Recognition of an Arm DNA-binding domain by a helical minibinder

A phenylalanine at the start of a helix marks the centre of this site on the Arm DNA-binding domain-containing protein of Xanthomonas cassavae. To one side lies a helical face of alanines and leucines, and to the other a pair of strands and nearby loops that offer backbone hydrogen bonds. All structures and outcomes described here are computed rather than measured, and real binding may differ.

Target sequence: MGLITDAKARSLSPGGQAVPHGVITGLTLHPSPSQKGQGKWVLRYVSPATGKRRNAGLGAYPEVGIALAGKLAREMREQIAGGQDPLEVKAADHAKPKTPTFQEAAELLHAELRKL

Starting binder sequence: SRRERERREFLEALKELSRLLKRIGKKVESKLAKILVKILKKRVRNFKRESRKDPDFDFKVYRKLVRRVIRILSQ

The two are predicted to dock like this:
């Protein structure tokens, strides 16, 4: 139940089950399909913009170590709490979503209501 | 438990927003407003569905987001 150790992370079977980070809810380490001692950090969350489940990749273990993965996941959780979908922020410099976010839709609807 | 209380408070906020959206939907006439009501209702359904499926769902965070939307629409 506690924080994953490097010993545990290095021991995971290639292609095996993902294991929790242990401290950050929704953060898991997915073993490489072929290389023991390597894996991918994934944060599972519900988009605050759409309410849909998403998975955010946070980088490869061991280049992104256990502590850094936790730090990155906490930063994404802060964006989520503020109503921003972290994956849309990463992609957004050149693309605008066609469908408004939850908060944007509310703001636009409020503007329509003021016309009544 | 704390988690069960948080779940109830989140679901209460969703119910409040759903009732508000139903009332607004009966009042609005423009195509844009009707589309926005549909979008918001879909978001409510998504949040509700995922809250049931995800054992780690953070009811406090999403309740705050729902309450913010209720506040916006109630201005």
């Amino acid at each position: 139940m506690g924080l994953i150790t490097d010993a545990k992370a290095r021991s995971l079977s290639p292609g095996g089950q993902a294991v929790p980070h242990g401290v950050i809810t929704g953060l898991t380490l997915h073993p490489s399909p072929s290389q023991k001692g390597q894996g991918k950090w994934v944060l599972r969350y519900v988009s605050p913009a759409t309410g849909k489940r998403r998975n955010a990749g946070l980088g490869a273990y061991p280049e992104v170590g256990i502590a850094l993965a936790g730090k990155l996941a906490r930063e994404m959780r802060e964006q989520i709490a503020g109503g921003q979908d972290p994956l849309e922020v990463k992609a957004a410099d050149h693309a605008k979503p066609k469908t408004p976010t939850f908060q944007e839709a509310a703001e636009l609807l409020h503007a329509e209501l003021r016309k009544l | 438990s704390r988690r069960e209380r948080e779940r109830r408070e989140f679901l209460e906020a969703l119910k409040e927003l759903s009732r508000l959206l139903k009332r607004i939907g009966k009042k609005v006439e423009s195509k844009l407003a009707k589309i926005l009501v549909k979008i918001l209702k879909k978001r409510v359904r998504n949040f509700k569905r995922e809250s049931r499926k995800d054992p780690d769902f953070d009811f406090k965070v999403y309740r705050k987001l729902v309450r913010r939307v209720i506040r916006i629409l109630s201005q």

The binder has 75 residues and three helices. Its L17, L40, R43, F47, V66 and V69 initially surround that phenylalanine, the target's F102. Each variant is made from, and compared with, the best design so far, called the current lead.

1. The predicted binding call for V44M is essentially no change. In the binder's second helix, V44 has no lasting contact with the target, whereas the longer methionine reaches target F102. Meanwhile, binder L40 leaves target L109, and binder E50 loses its salt bridge to target R53. The gains and losses may cancel, and the starting design remains the current lead.

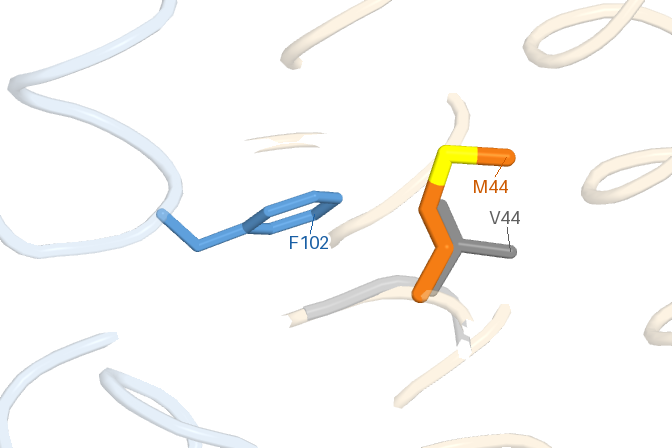
V44M beside target F102, with the old side chain in gray, the new one in orange and the target in blue. In every panel, a dashed line is a polar contact in that particular model; the text follows the consensus of the predictions, so the two can differ.

2. For L36Y/F47Y, the call is much worse predicted binding. Both positions lie in the second helix, where L36 rests on target A105, L108 and L109, and F47 lies against V46, P48, G51 and F102. With the tyrosines, the binder cannot be placed reliably. Extra bulk and hydroxyl groups may suit these nonpolar surfaces poorly, but neither replacement can be blamed alone. Both are dropped.

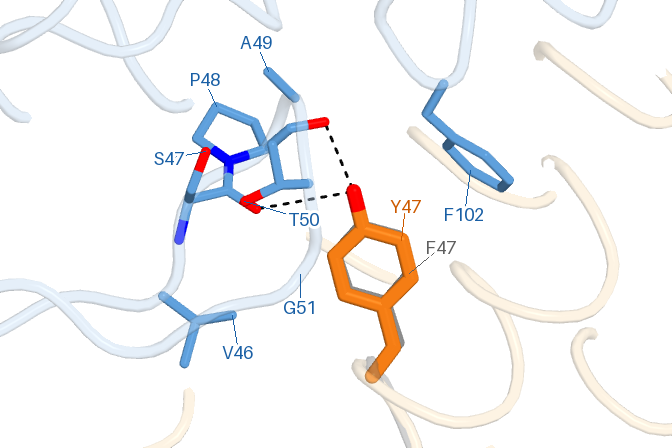
F47Y with target residues V46 to G51 and F102.

3. There is reason to expect that R43V/L65N/S74T makes binding stronger. Valine at binder position 43 gives up the arginine's hydrogen bonds to the backbone of target A49 and P100, yet still touches T50 and F102. In the third helix, N65 exchanges leucine's contact with target P48 for hydrogen bonds to the backbone of I80 and G83. Position 74 makes no steady contact either way. The new backbone bonds are a plausible source of the gain, although no replacement is isolated. All three enter the current lead.

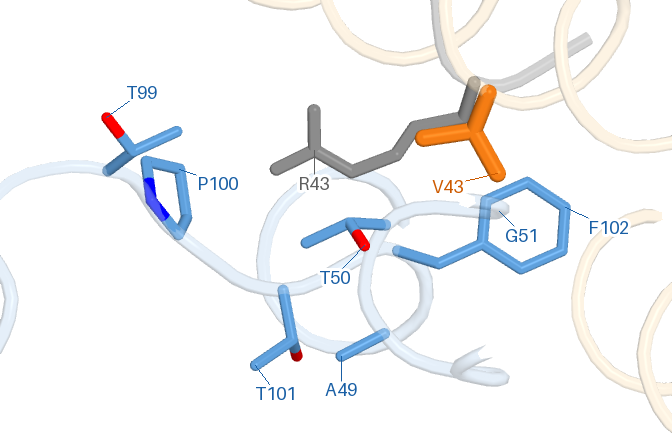
R43V among target residues including A49, T50, P100 and F102.

4. The modelled effect of K26R/V43R/F47Y is strongly unfavorable for binding. Position 26, in the first helix, stays out of the interface, and the restored R43 recovers its backbone bonds. Y47 gains a hydrogen bond to the backbone of target P48 but loses contact with V46. Added hydrogen bonds evidently do not ensure a better prediction. F47Y, shared with variant 2, is a likely contributor, though reversing R43V may also cost something. The current lead stands.

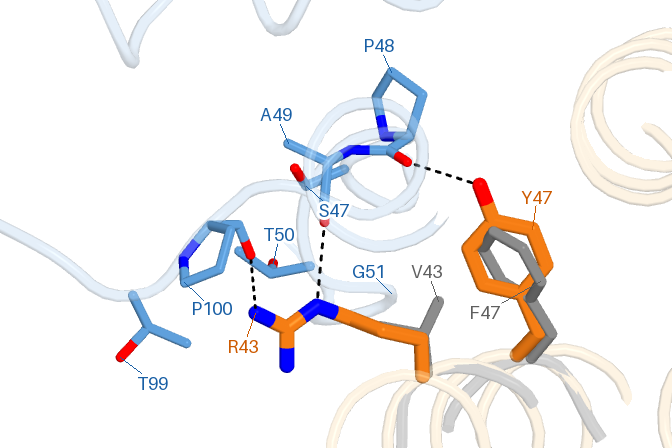
F47Y and V43R with target residues including P48, A49, T50 and P100.

5. The Y62H variant is predicted to bind about as well as the current lead. In the third helix, Y62 hydrogen-bonds to the backbone of target V46 and leans on V46 and I80. Histidine keeps only the packing against V46, while binder V66 regains a contact with target F102. A smaller ring seems sufficient, suggesting that the hydrogen bond is dispensable. Tyrosine is retained.

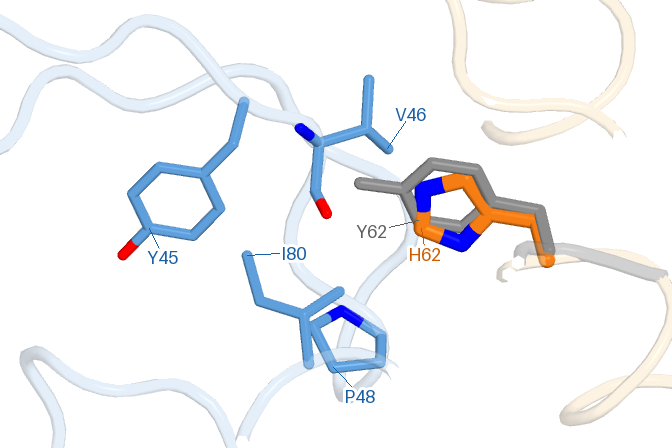
Y62H beside target Y45, V46, P48 and I80.

6. The predicted binding call for F47N is a large loss. The binder's phenylalanine spans target V46, P48, G51 and F102, linking the strand region to the helix, whereas asparagine only grazes G51. Binder R68 also loses its hold on target A81 and G82. This single replacement shows the importance of position 47, probably because a small polar amide cannot cover the nonpolar surface that the ring does. F47 stays.

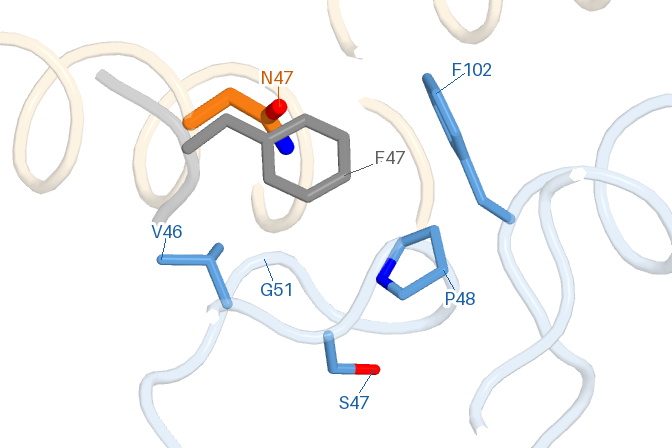
F47N with target V46, S47, P48, G51 and F102.

7. For L36R/F47L/V69E, the call is far weaker predicted binding. In the current lead, L36 covers the target's helical face, F47 lies between its P48 and F102, and V69, in the third helix, touches its F102 and A106. The variant has no dependable bound arrangement. Placing charges on nonpolar patches while removing the ring could explain this, but the contributions cannot be separated. None is kept.

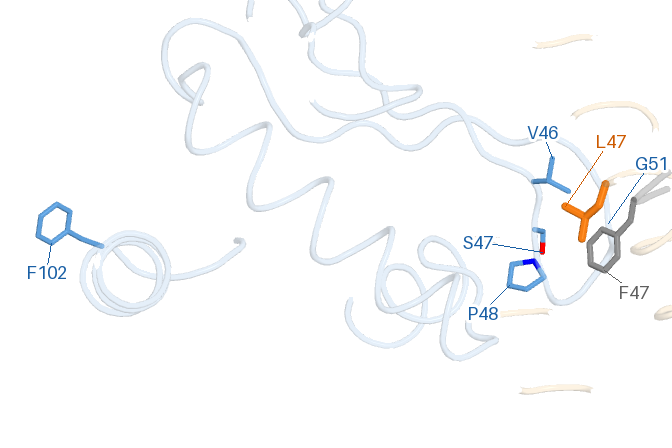
F47L with target V46, S47, P48, G51 and F102.

8. There is reason to expect that F47W/F57E makes binding much weaker. Both binder phenylalanines touch target V46, with F57 reaching it from the loop between the second and third helices. The variant's placement is too uncertain to assign new contacts. Tryptophan may be too large for the space at 47, and glutamate may be a poor partner for a valine. The pair is discarded.

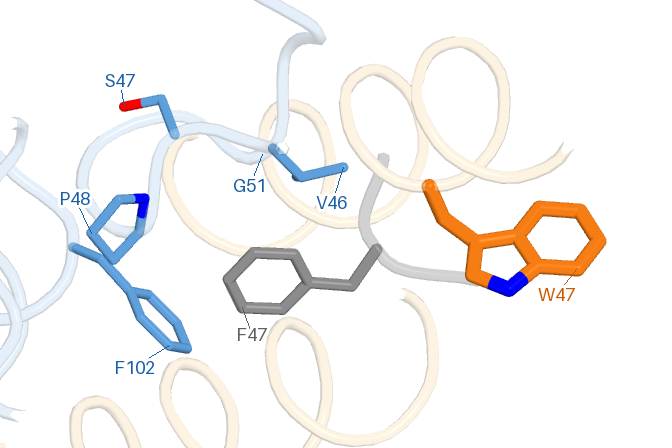
F47W laid onto the earlier design's pose, near target V46, P48, G51 and F102.

9. The computed effect of N46D is unfavorable for binding. From the second helix, N46 hydrogen-bonds to the backbone of target T50 and rests against G51. Aspartate keeps the G51 contact but loses the bond. The two side chains have nearly the same shape, so the likely difference is the amide's ability to donate a hydrogen bond, which a carboxylate lacks. N46 is retained.

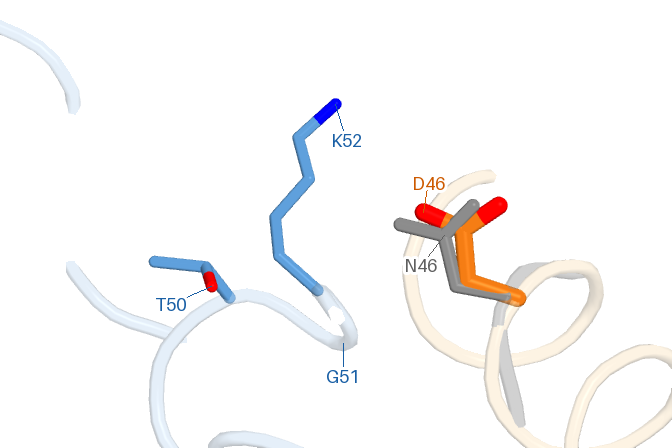
N46D beside target T50, G51 and K52.

10. The L32E/L36H variant is predicted to bind better than the current lead. Near the start of the second helix, L32 touches target E112, while E32 makes no steady contact. H36 still lies on target A105 and L108 but no longer on L109. Binder I39 gains target A105, although the hydrogen bond from binder S30 to target E112 and the salt bridge from binder D56 to target R44 disappear. These contacts do not readily explain the improvement. Both replacements are carried forward.

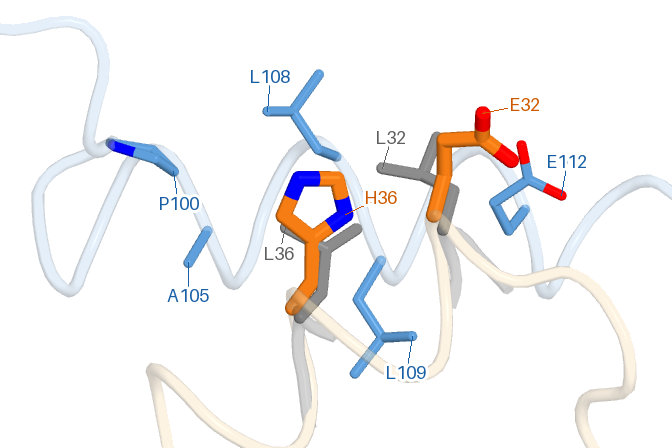
L36H and L32E with target P100, A105, L108, L109 and E112.

11. The predicted binding call for D54W/V69F is a large loss. D54, in the binder's loop, forms a salt bridge with target R44, and V69 fits against target F102 and A106. No trustworthy complex emerges for the variant. Tryptophan cannot supply the charge, and phenylalanine may crowd a space suited to valine, so either or both could be responsible. The current lead is unchanged.

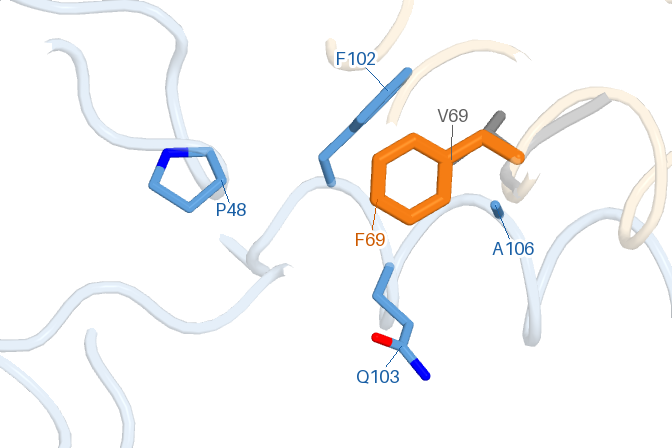
V69F with target P48, F102, Q103 and A106.

12. For V61A, the call is worse predicted binding. V61, early in the third helix, touches target I80 and A81, whereas alanine reaches only A81. Binder H36 also slips from target A105. The valine's additional methyl groups appear to provide useful nonpolar coverage even at this edge of the site, and V61 is kept.

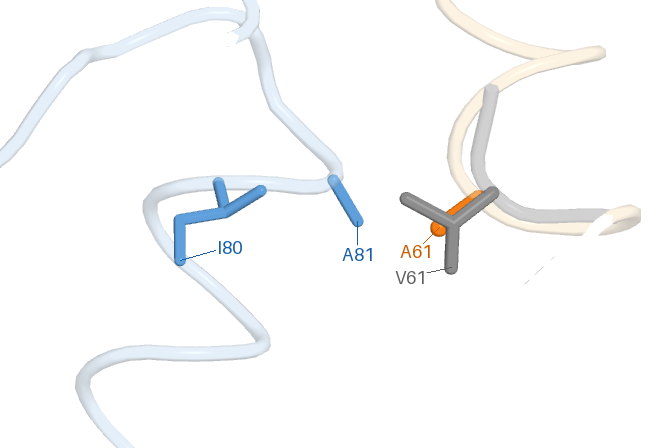
V61A beside target I80 and A81.

13. There is reason to expect that A33R/N65D makes binding much weaker. In the second helix, A33 touches only target E112, while arginine adds packing on L109 and L116 and a backbone hydrogen bond with E112. D65, however, loses the asparagine's bonds to the backbone of target I80 and G83 and lies against F102. Losing a donor and setting a negative charge beside a nonpolar ring is the likelier cause, echoing N46D, but A33R is not cleared. Neither is adopted.

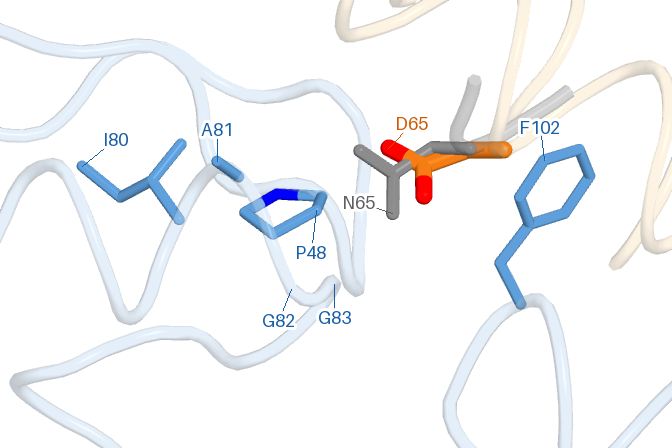
N65D with target P48, I80 to G83 and F102.

14. The modelled effect of A33P/L40I/L73M is roughly neutral for binding. P33 keeps alanine's contact with target E112, and I40 keeps leucine's with F102, A105 and A106. Near the end of the third helix, M73 holds target A106 but lets go of L109. Elsewhere, binder R68 gains a bond to the backbone of target G82, while binder K42 approaches the like-charged target K52. Preserving nonpolar character probably explains the tolerance, and proline is often accommodated near a helix's start. The current lead stays.

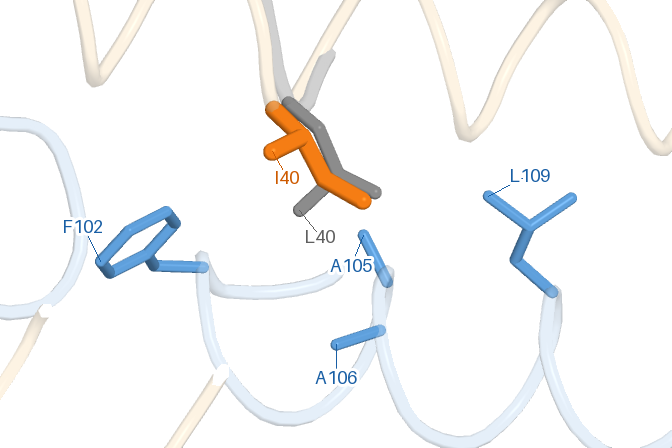
L40I with target F102, A105, A106 and L109.

15. The L73K/Q75E variant is predicted to bind far worse than the current lead. L73 sits on target A106 and L109, and the terminal Q75 meets target H110 through packing and a backbone hydrogen bond. The variant cannot be positioned with confidence. Since methionine is tolerated at 73 in variant 14, a charge on this nonpolar patch is a reasonable suspect, though Q75E may contribute. Both are set aside.

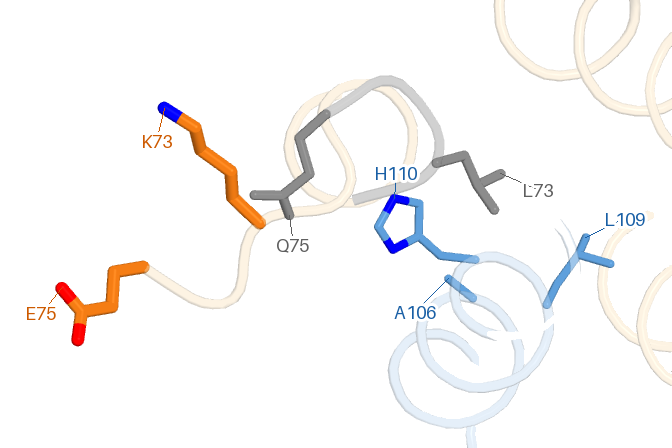
L73K and Q75E laid onto the earlier design's pose, near target A106, L109 and H110.

16. The predicted binding call for F57K is a large loss. The loop phenylalanine rests on target V46, and with lysine there the binder finds no well-defined position. Together with variant 8, this suggests that charge of either sign is a poor substitute for the ring. The effect is large for so modest a contact, so F57 may also support the binder's own loop. It is retained.

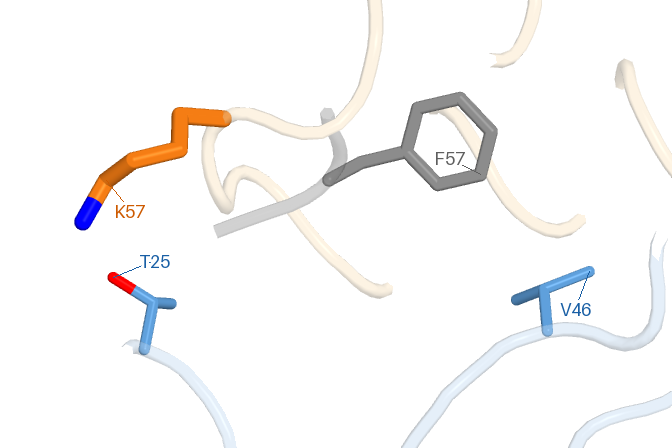
F57K laid onto the earlier design's pose, near target T25 and V46.

17. For K64N, the call is better predicted binding. K64, in the third helix, only brushes target A81, and asparagine makes no persistent contact. Binder V66, however, now touches target F102. A small adjustment of the helix might be responsible, since the contacts at position 64 itself do not explain the gain. The replacement is carried forward.

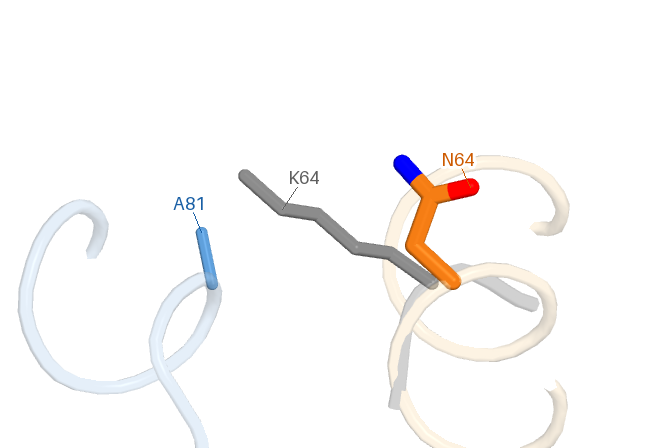
K64N beside target A81.

The best design overall is variant 17, which carries L32E/L36H/R43V/K64N/L65N/S74T. It is predicted to bind far better than the starting design, and its interface is modelled with confidence.

Final binder sequence: SRRERERREFLEALKELSRLLKRIGKKVESKEAKIHVKILKKVVRNFKRESRKDPDFDFKVYRNNVRRVIRILTQ

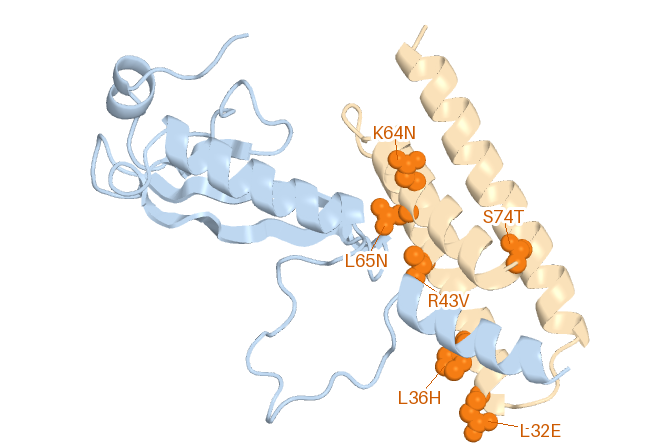
The whole final complex, with the target in pale blue, the binder in pale orange and the side chains that differ from the start as orange spheres.

The predictions favor a nonpolar enclosure for target F102, built from binder L17, L40, V43, F47, V66 and V69. Phenylalanine is the preferred residue at 47: asparagine alone causes a large loss, and tyrosine, leucine and tryptophan each appear only in combinations that fare very poorly. Binder F57 is also worth preserving, although it has no steady target contact in the final model, and valine is preferred to alanine at 61. Along the target's helix, similar nonpolar side chains are tolerated at binder positions 40 and 73, and histidine at 36 is favored in company with glutamate at 32.

Around this core, the predictions favor neutral amides at binder positions 46 and 65, where they can bond to the target's backbone, and asparagine over lysine at 64. Either tyrosine or histidine serves at 62. The replacements to avoid are aspartate at 46 and lysine at 57, along with, on the less certain evidence of combined replacements, charges at 65, 69 and 73 and a bulky ring at 69.